A binder for this metal-binding protein from Alphaproteobacteria has to cover a chemically mixed site. Methionine and tyrosine side chains offer nonpolar surface, while neighboring loops present cysteines, backbone polar groups and an aspartate that are costly to bury without a partner.

Target sequence: MMSKRTTFLAGALALLSTTAMAAETVEMFSTSGCGCCIGWMKHLEEAGFEVSNENLAMADLYAKKTGAGLKPGQTSCHTGFVGGYVVEGHVPAAEVKRLLTEKPNAIGLAVPDMPAGSPGMGTSDEPYEVLLVARDGTSTVFARYPK

Starting minibinder, 94 residues: SEKAKAKKKAEKLVNKAVRDFRKAKNKKEAKEVQRDFMKEMDKYVKAGEDILLEQVLVQLEKQANKTAPENQMVAFNLMMTHFLLMALIEKAAQ

A model of the two together, with the target as the first chain:
Amino acid sequence: MMSKRTTFLAGALALLSTTAMAAETVEMFSTSGCGCCIGWMKHLEEAGFEVSNENLAMADLYAKKTGAGLKPGQTSCHTGFVGGYVVEGHVPAAEVKRLLTEKPNAIGLAVPDMPAGSPGMGTSDEPYEVLLVARDGTSTVFARYPK
Amino acid sequence: SEKAKAKKKAEKLVNKAVRDFRKAKNKKEAKEVQRDFMKEMDKYVKAGEDILLEQVLVQLEKQANKTAPENQMVAFNLMMTHFLLMALIEKAAQ
Repeated sequence: MMSKRTTFLAGALALLSTTAMAAETVEMFSTSGCGCCIGWMKHLEEAGFEVSNENLAMADLYAKKTGAGLKPGQTSCHTGFVGGYVVEGHVPAAEVKRLLTEKPNAIGLAVPDMPAGSPGMGTSDEPYEVLLVARDGTSTVFARYPK
Repeated sequence: SEKAKAKKKAEKLVNKAVRDFRKAKNKKEAKEVQRDFMKEMDKYVKAGEDILLEQVLVQLEKQANKTAPENQMVAFNLMMTHFLLMALIEKAAQ
């Protein structure tokens, strides 16, 4: 006779894939006139993020960086926040997605400065690192670029 | 006035930094320009030149915003120098 219980289980597998589609919003803070920041914003949008941008005076942007726990040598022109993490500078969207999937016990990611070839900075073969910033302010390499 | 004299001095200091950053050929040279500028700022911090330092911060931001449309790297170097000076002033106030 019928396998109604098998049909019941197939319905329960209405799979995980549908639950992961909410667009993450990145709150970006920058100064006015930051063209490379706009390039990074577009890079994230192309990867499926929504990005808001607020222009700040430099003193207020500095306060965002120190308030997040960033130290000298870990900073860039703009500062993003997503999923409870700081994302400092020209971080590739793939690494932001990896951050949000792995959810490490850290304050976030940083690409210090504006490396050539990082998202928003044009193309280059010059190497750069994405740093994972720990809560104590130390950092380790999260990813290396170019791939 | 004291503020007017401080503003003129700050303009001279920052205008020189802008010229030096424009001459820098690479990241290493830009770091040398920044280091030399911060060495001079340290003297003013130690001397308690608070009005001058405030005007230097104003001028660094002004020049960074003015420069950004045509030279993002020089604007970035001025911005980082502004942040370093903020950090130096905060450290001295503790």

Nothing here was measured; all structures and effects were predicted. At the start, the binder's fourth helix lay across the site, with Phe76 against the target's Asp113 and Met114, and Phe83, Met86 and Glu90 along target Tyr62. Glu61, on the binder's third helix, hydrogen-bonded to the backbone of target Met58.

The M79Q, A87Y mutant was predicted to bind more strongly than the starting design. Binder Gln79 kept methionine's packing on target Met58 and Cys77, and its amide added a hydrogen bond to the Cys77 backbone. Ala87 had only grazed target Tyr62, whereas Tyr87 packed against it and target Pro72 and made a backbone hydrogen bond with Tyr62. Binder Met80 also settled onto target Ser76. Either mutation could have helped, and both were kept in what became the current lead.

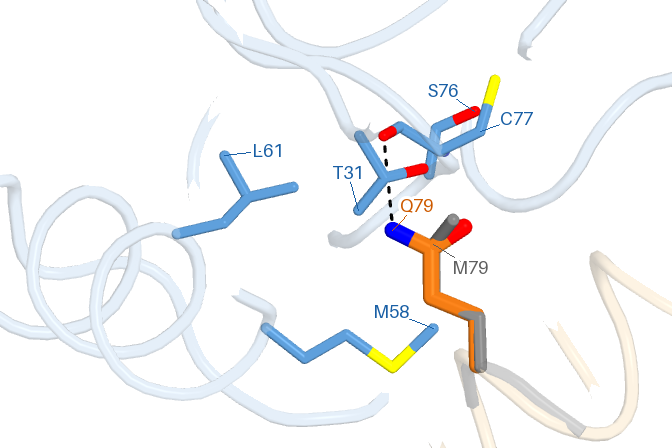
M79Q near target Met58 and Cys77, with the old side chain in gray, the new one in orange and target residues in blue. Throughout, dashed lines are the polar contacts of just the one model drawn; the text goes by what most predictions agree on, which may be fewer bonds.

M73T with M86I was likely detrimental to binding, relative to the current lead. The shorter Thr73 lost methionine's contact with target Met114. Ile86 still packed on target Ala59 and Tyr62, but binder Tyr87 lost its backbone hydrogen bond. Reduced reach at 73 or branching at 86 may have been responsible.

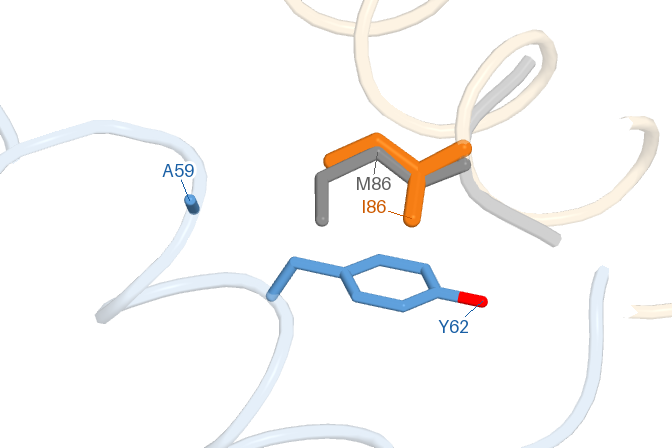
M86I beside target Ala59 and Tyr62.

When E61Q and F76L were made, the binder was expected to bind far worse. Gln61 preserved glutamate's contacts with target Met58. Leu76 kept target Cys77 and Met114 and picked up Cys36, but left Ser76 and Asp113. Binder Lys27 lost its salt bridge to Asp113, and binder Gln72 and Met73 also lost contacts. This suggested that the loops fit a flat ring better, although the lost charge at 61 could also have mattered.

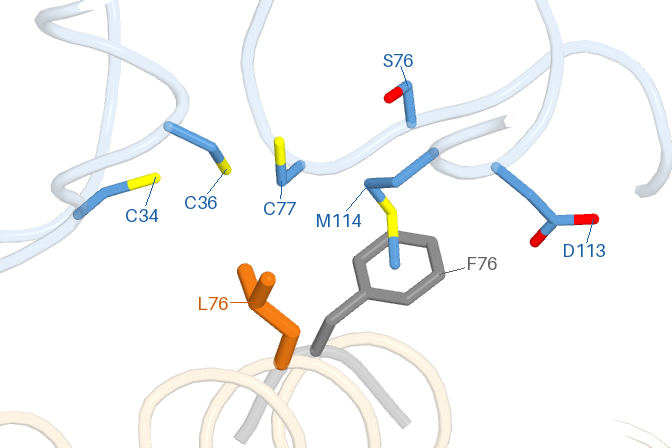
F76L among target Cys36, Ser76, Cys77, Asp113 and Met114.

The computed effect of F76H with E90D on binding was positive. His76 retained the ring's packing on target Ser76, Asp113 and Met114, gave up Cys77, and hydrogen-bonded to Asp113, which phenylalanine's ring cannot do. Asp90 kept glutamate's hydrogen bond to target Tyr62 and also packed against it. Binder Gln72 gained a bond to the target's Cys36 backbone, while binder Lys27 lost its salt bridge. Both mutations entered the current lead, in which Lys31 paired with target Asp113 and Tyr87 rested mainly on target Pro72.

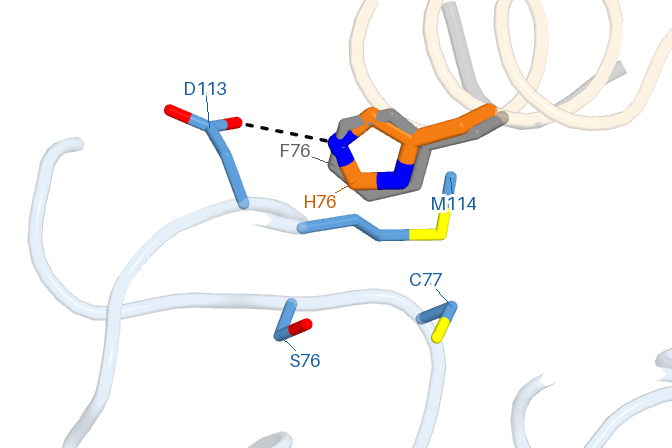
F76H with target Ser76, Cys77, Asp113 and Met114.

Relative to the current lead, E61F with L84Y greatly weakened the predicted association. No reliable pose emerged, so the new contacts could not be read. Phenylalanine could not replace Glu61's hydrogen bond to the target's Met58 backbone, and tyrosine may have been too bulky where Leu84 had met target Pro72.

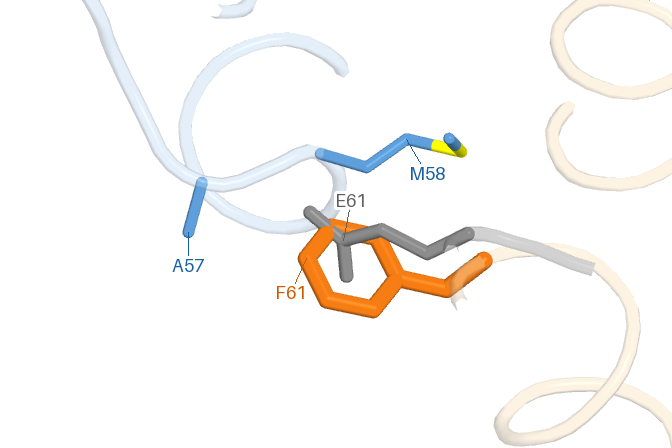
E61F near target Ala57 and Met58.

With F83W and D90E, modelled binding weakened. Trp83 kept phenylalanine's packing on target Tyr62 and Lys65, added Met58 and Leu61, and hydrogen-bonded to the Met58 backbone. However, binder Gln79 left target Cys77 for Thr31, perhaps displaced by the larger ring. Glu90 made the same contacts as aspartate. A better-connected side chain had not made a better interface.

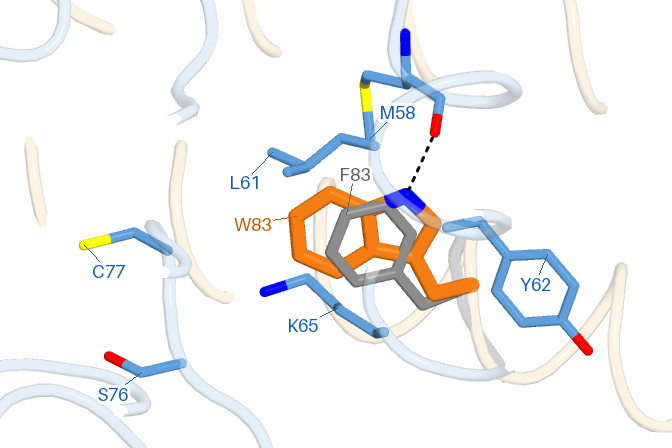
F83W among target Met58, Leu61, Tyr62 and Lys65.

The M86W, D90Y mutant was predicted to bind much less strongly than the current lead. Trp86 stayed on target Tyr62 but traded Ala59 for Thr66, and Tyr90 made no lasting contact where aspartate had hydrogen-bonded. Binder Gln79 and His82 now bonded with Tyr62, and binder Phe83 left target Lys65. The large rings apparently disturbed the arrangement around the target's tyrosine.

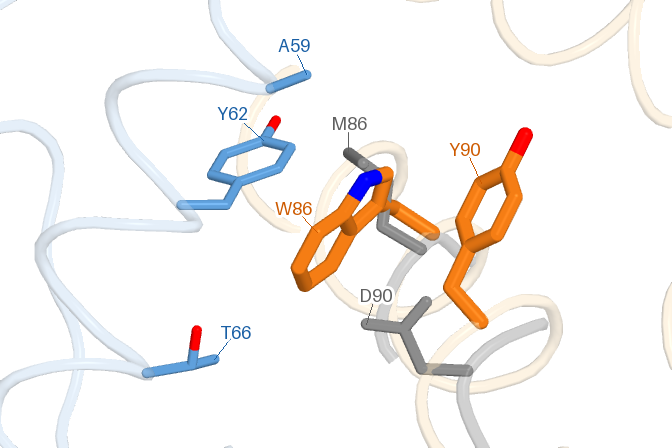
M86W and D90Y near target Ala59, Tyr62 and Thr66.

M86H with Y87R was likely unfavorable for binding. His86 touched target Ala59 and Tyr62 as methionine had, and Arg87 kept target Pro72 while adding packing and a backbone hydrogen bond with Tyr62. Meanwhile, binder Lys31 lost its salt bridge and binder Asp90 its packing on Tyr62. More polar side chains may have suited this surface less well, though the local contacts did not show it.

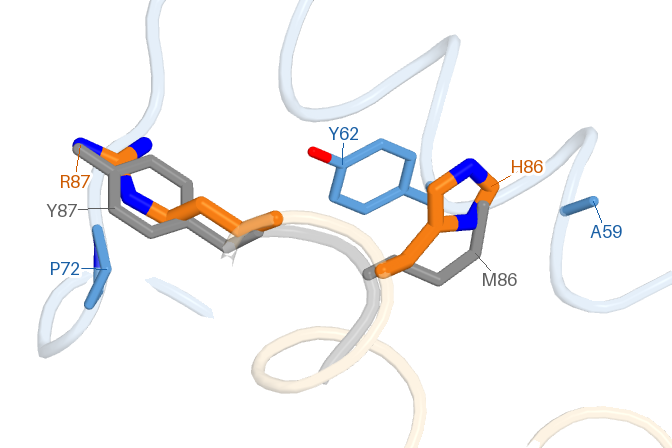
M86H and Y87R with target Ala59, Tyr62 and Pro72.

Making Q72M and F83L was expected to worsen binding. Met72 packed on target Cys36 and Met121 but could not supply glutamine's bond to the Cys36 backbone. Leu83 kept target Tyr62 and Lys65 and added Met58. Binder Gln79 again moved from target Cys77 to Thr31, and binder His76 left target Ser76. The added nonpolar contact seemed a poor exchange for the backbone bonds.

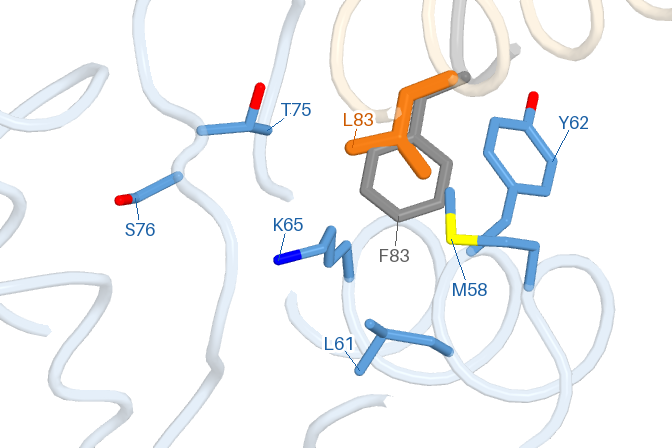
F83L near target Met58, Tyr62 and Lys65.

The computed effect of K31F with L84V was roughly neutral. Phe31 gave up lysine's salt bridge to target Asp113 and found no stable partner, while Val84 only brushed target Pro72, on which leucine had packed. Neither contact appeared essential, and the current lead was retained.

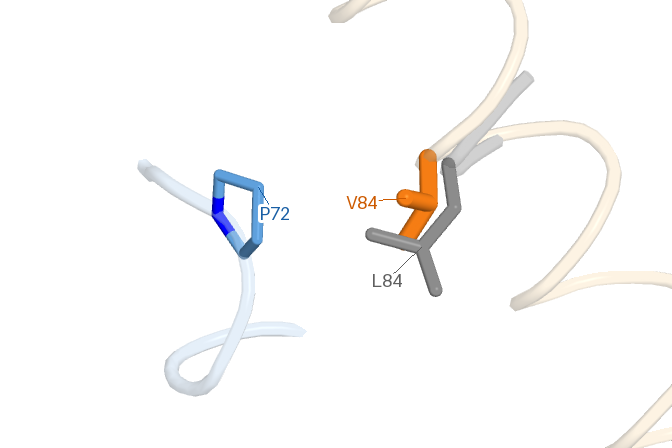
L84V beside target Pro72.

E61I with M80K greatly weakened the predicted association, leaving no dependable pose. Isoleucine removed the hydrogen-bonding group that Glu61 had offered the target's Met58 backbone. Lysine brought a charge to where Met80 had packed on target Thr75 and Ser76. Either could have been costly.

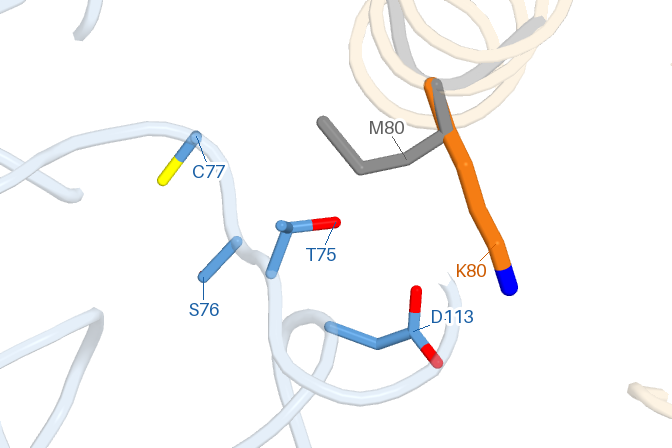
M80K laid onto the earlier design's pose, near target Thr75, Ser76, Cys77 and Asp113.

With E61I and Y87I, modelled binding fell sharply, and the pose was again uncertain. Besides losing the bond to target Met58, this mutant replaced the ring on target Pro72 with a short, branched chain. Every mutant with a nonpolar residue at binder position 61 had lacked a clear pose, which implicated that position, although it was never mutated alone.

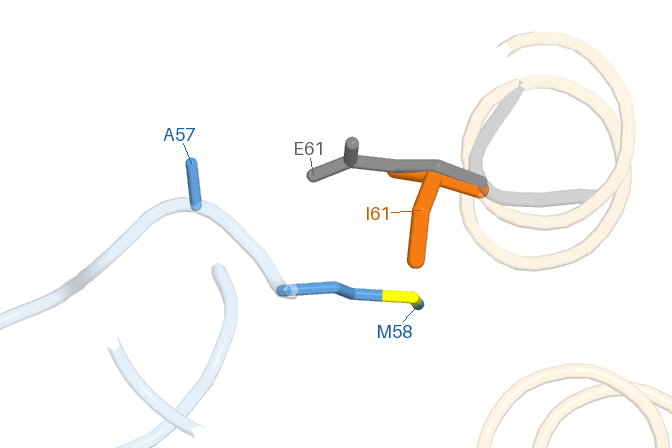
E61I laid onto the earlier design's pose, near target Ala57 and Met58.

The A64F, Q79Y mutant was predicted to bind about as strongly as the current lead. Ala64 had scarcely reached target Met58, whereas Phe64 packed on it and on target Thr31 and Gly33. Tyr79 extended glutamine's packing to target Thr31, Leu61 and Lys65 but lost the Cys77 backbone bond, and binder His76 lost its bond to target Asp113. Broader packing may have offset the missing hydrogen bonds. Neither mutation was kept.

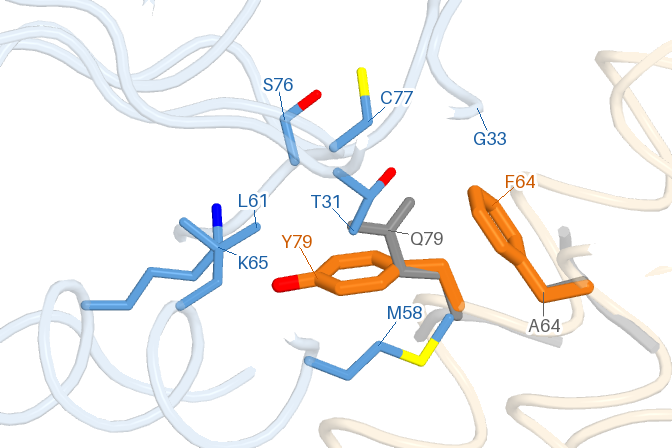
Q79Y and A64F among target Thr31, Gly33, Met58, Leu61, Lys65 and Cys77.

E61D with M86L was likely detrimental to binding. Asp61 kept the charge but, one carbon shorter, lost the hydrogen bond and most of the contact with target Met58. Leu86 held target Tyr62 but not Ala59, and binder Gln79 left target Met58 and Cys77 for Thr31. Reach seemed to matter at both mutated positions.

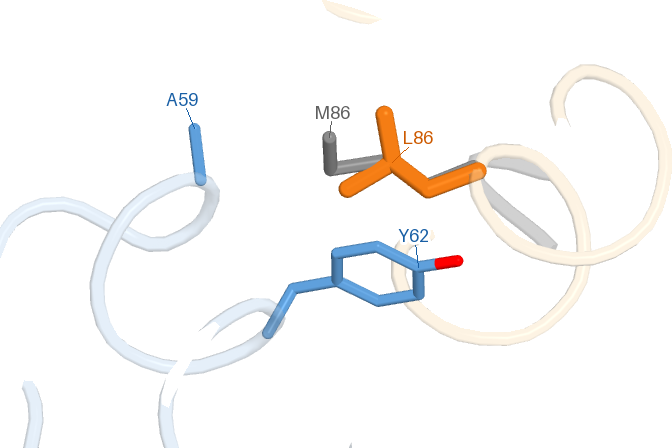
M86L beside target Ala59 and Tyr62.

When L84Q and Y87I were made, the binder was expected to bind far worse. Gln84 largely withdrew from target Pro72, while Ile87 packed on both Pro72 and target Tyr62. The contacts explained little. Since loosening leucine's contact had been tolerated with Val84, glutamine's polarity or the loss of the ring at 87 was the likelier cause.

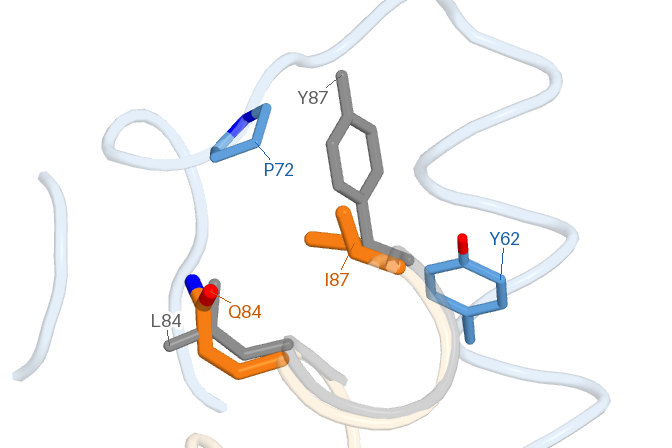
Y87I and L84Q with target Tyr62 and Pro72.

The computed effect of Q79M with Y87R was strongly negative. Met79 packed on target Thr31, Met58 and Cys77 but could not keep glutamine's backbone bond. Arg87 again contacted target Tyr62 and Pro72, while binder Leu84 left Pro72 and binder Asp90 stopped packing on Tyr62. Both arginine mutants had disturbed Asp90, hinting that tyrosine supported this end of the helix better.

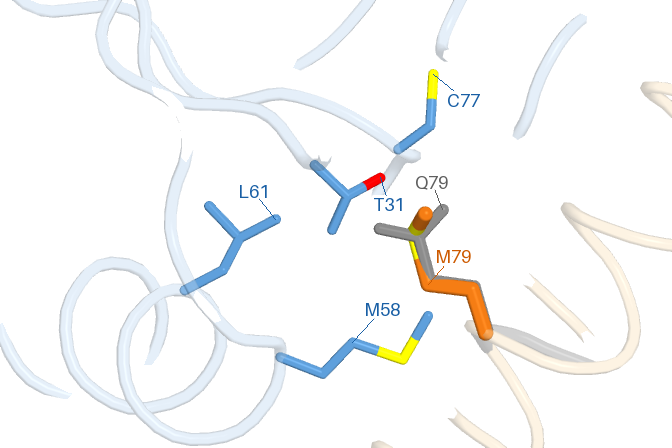
Q79M near target Thr31, Met58, Leu61 and Cys77.

F83A with M86F greatly weakened the predicted association. Ala83 lost phenylalanine's reach to target Lys65, and Phe86 lost methionine's contact with target Ala59, leaving both touching only Tyr62. Binder Asp90 detached from Tyr62, and binder Lys31 lost its salt bridge. A ring at 86 apparently could not stand in for one at 83.

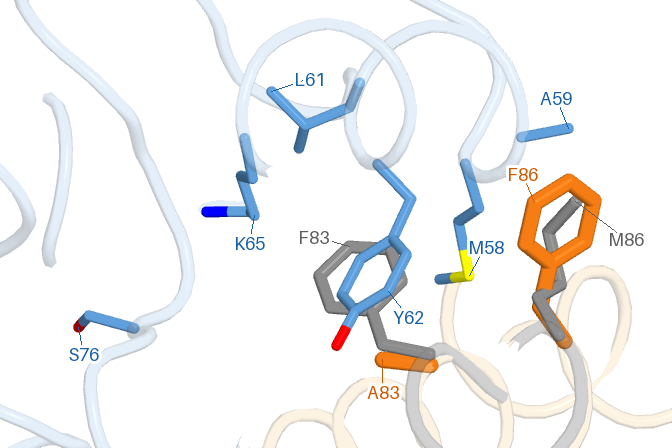
F83A and M86F near target Ala59, Tyr62 and Lys65.

The best design overall carried F76H, M79Q, A87Y and E90D. It was predicted to bind better than the starting design, with a confidently modelled interface.

Final sequence: SEKAKAKKKAEKLVNKAVRDFRKAKNKKEAKEVQRDFMKEMDKYVKAGEDILLEQVLVQLEKQANKTAPENQMVAHNLQMTHFLLMYLIDKAAQ

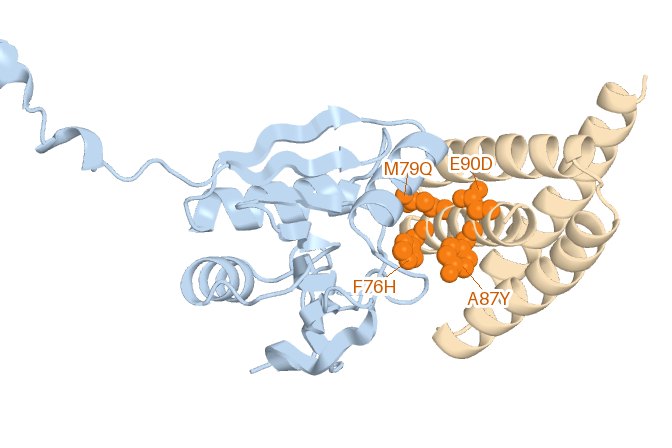
The final complex, with the target in pale blue, the binder in pale orange and side chains that differ from the start as orange spheres.

Because mutations came in pairs, preferences at single positions remained inferences. Along the target's loops, the predictions favored polar side chains that reach a partner: binder His76 at target Asp113, Gln79 at the Cys77 backbone and Gln72 at the Cys36 backbone, with binder Met73 and Met80 packing alongside. Tyrosine at 79 was tolerated together with Phe64. At the target's helix, they favored binder Glu61 bonded to the Met58 backbone, and Phe83, a flexible Met86 and Asp90 around target Tyr62, with binder Tyr87 against target Pro72.

The predictions disfavored nonpolar or shorter residues at binder position 61, leucine at 76, resizing Phe83, branched or ring-shaped replacements for Met86, arginine or isoleucine at 87, and tyrosine at 90. Binder Lys31 appeared dispensable, and position 84 accepted valine, though mutants with tyrosine or glutamine there fared poorly. Added contacts were not enough when neighboring residues lost their hydrogen bonds to the target.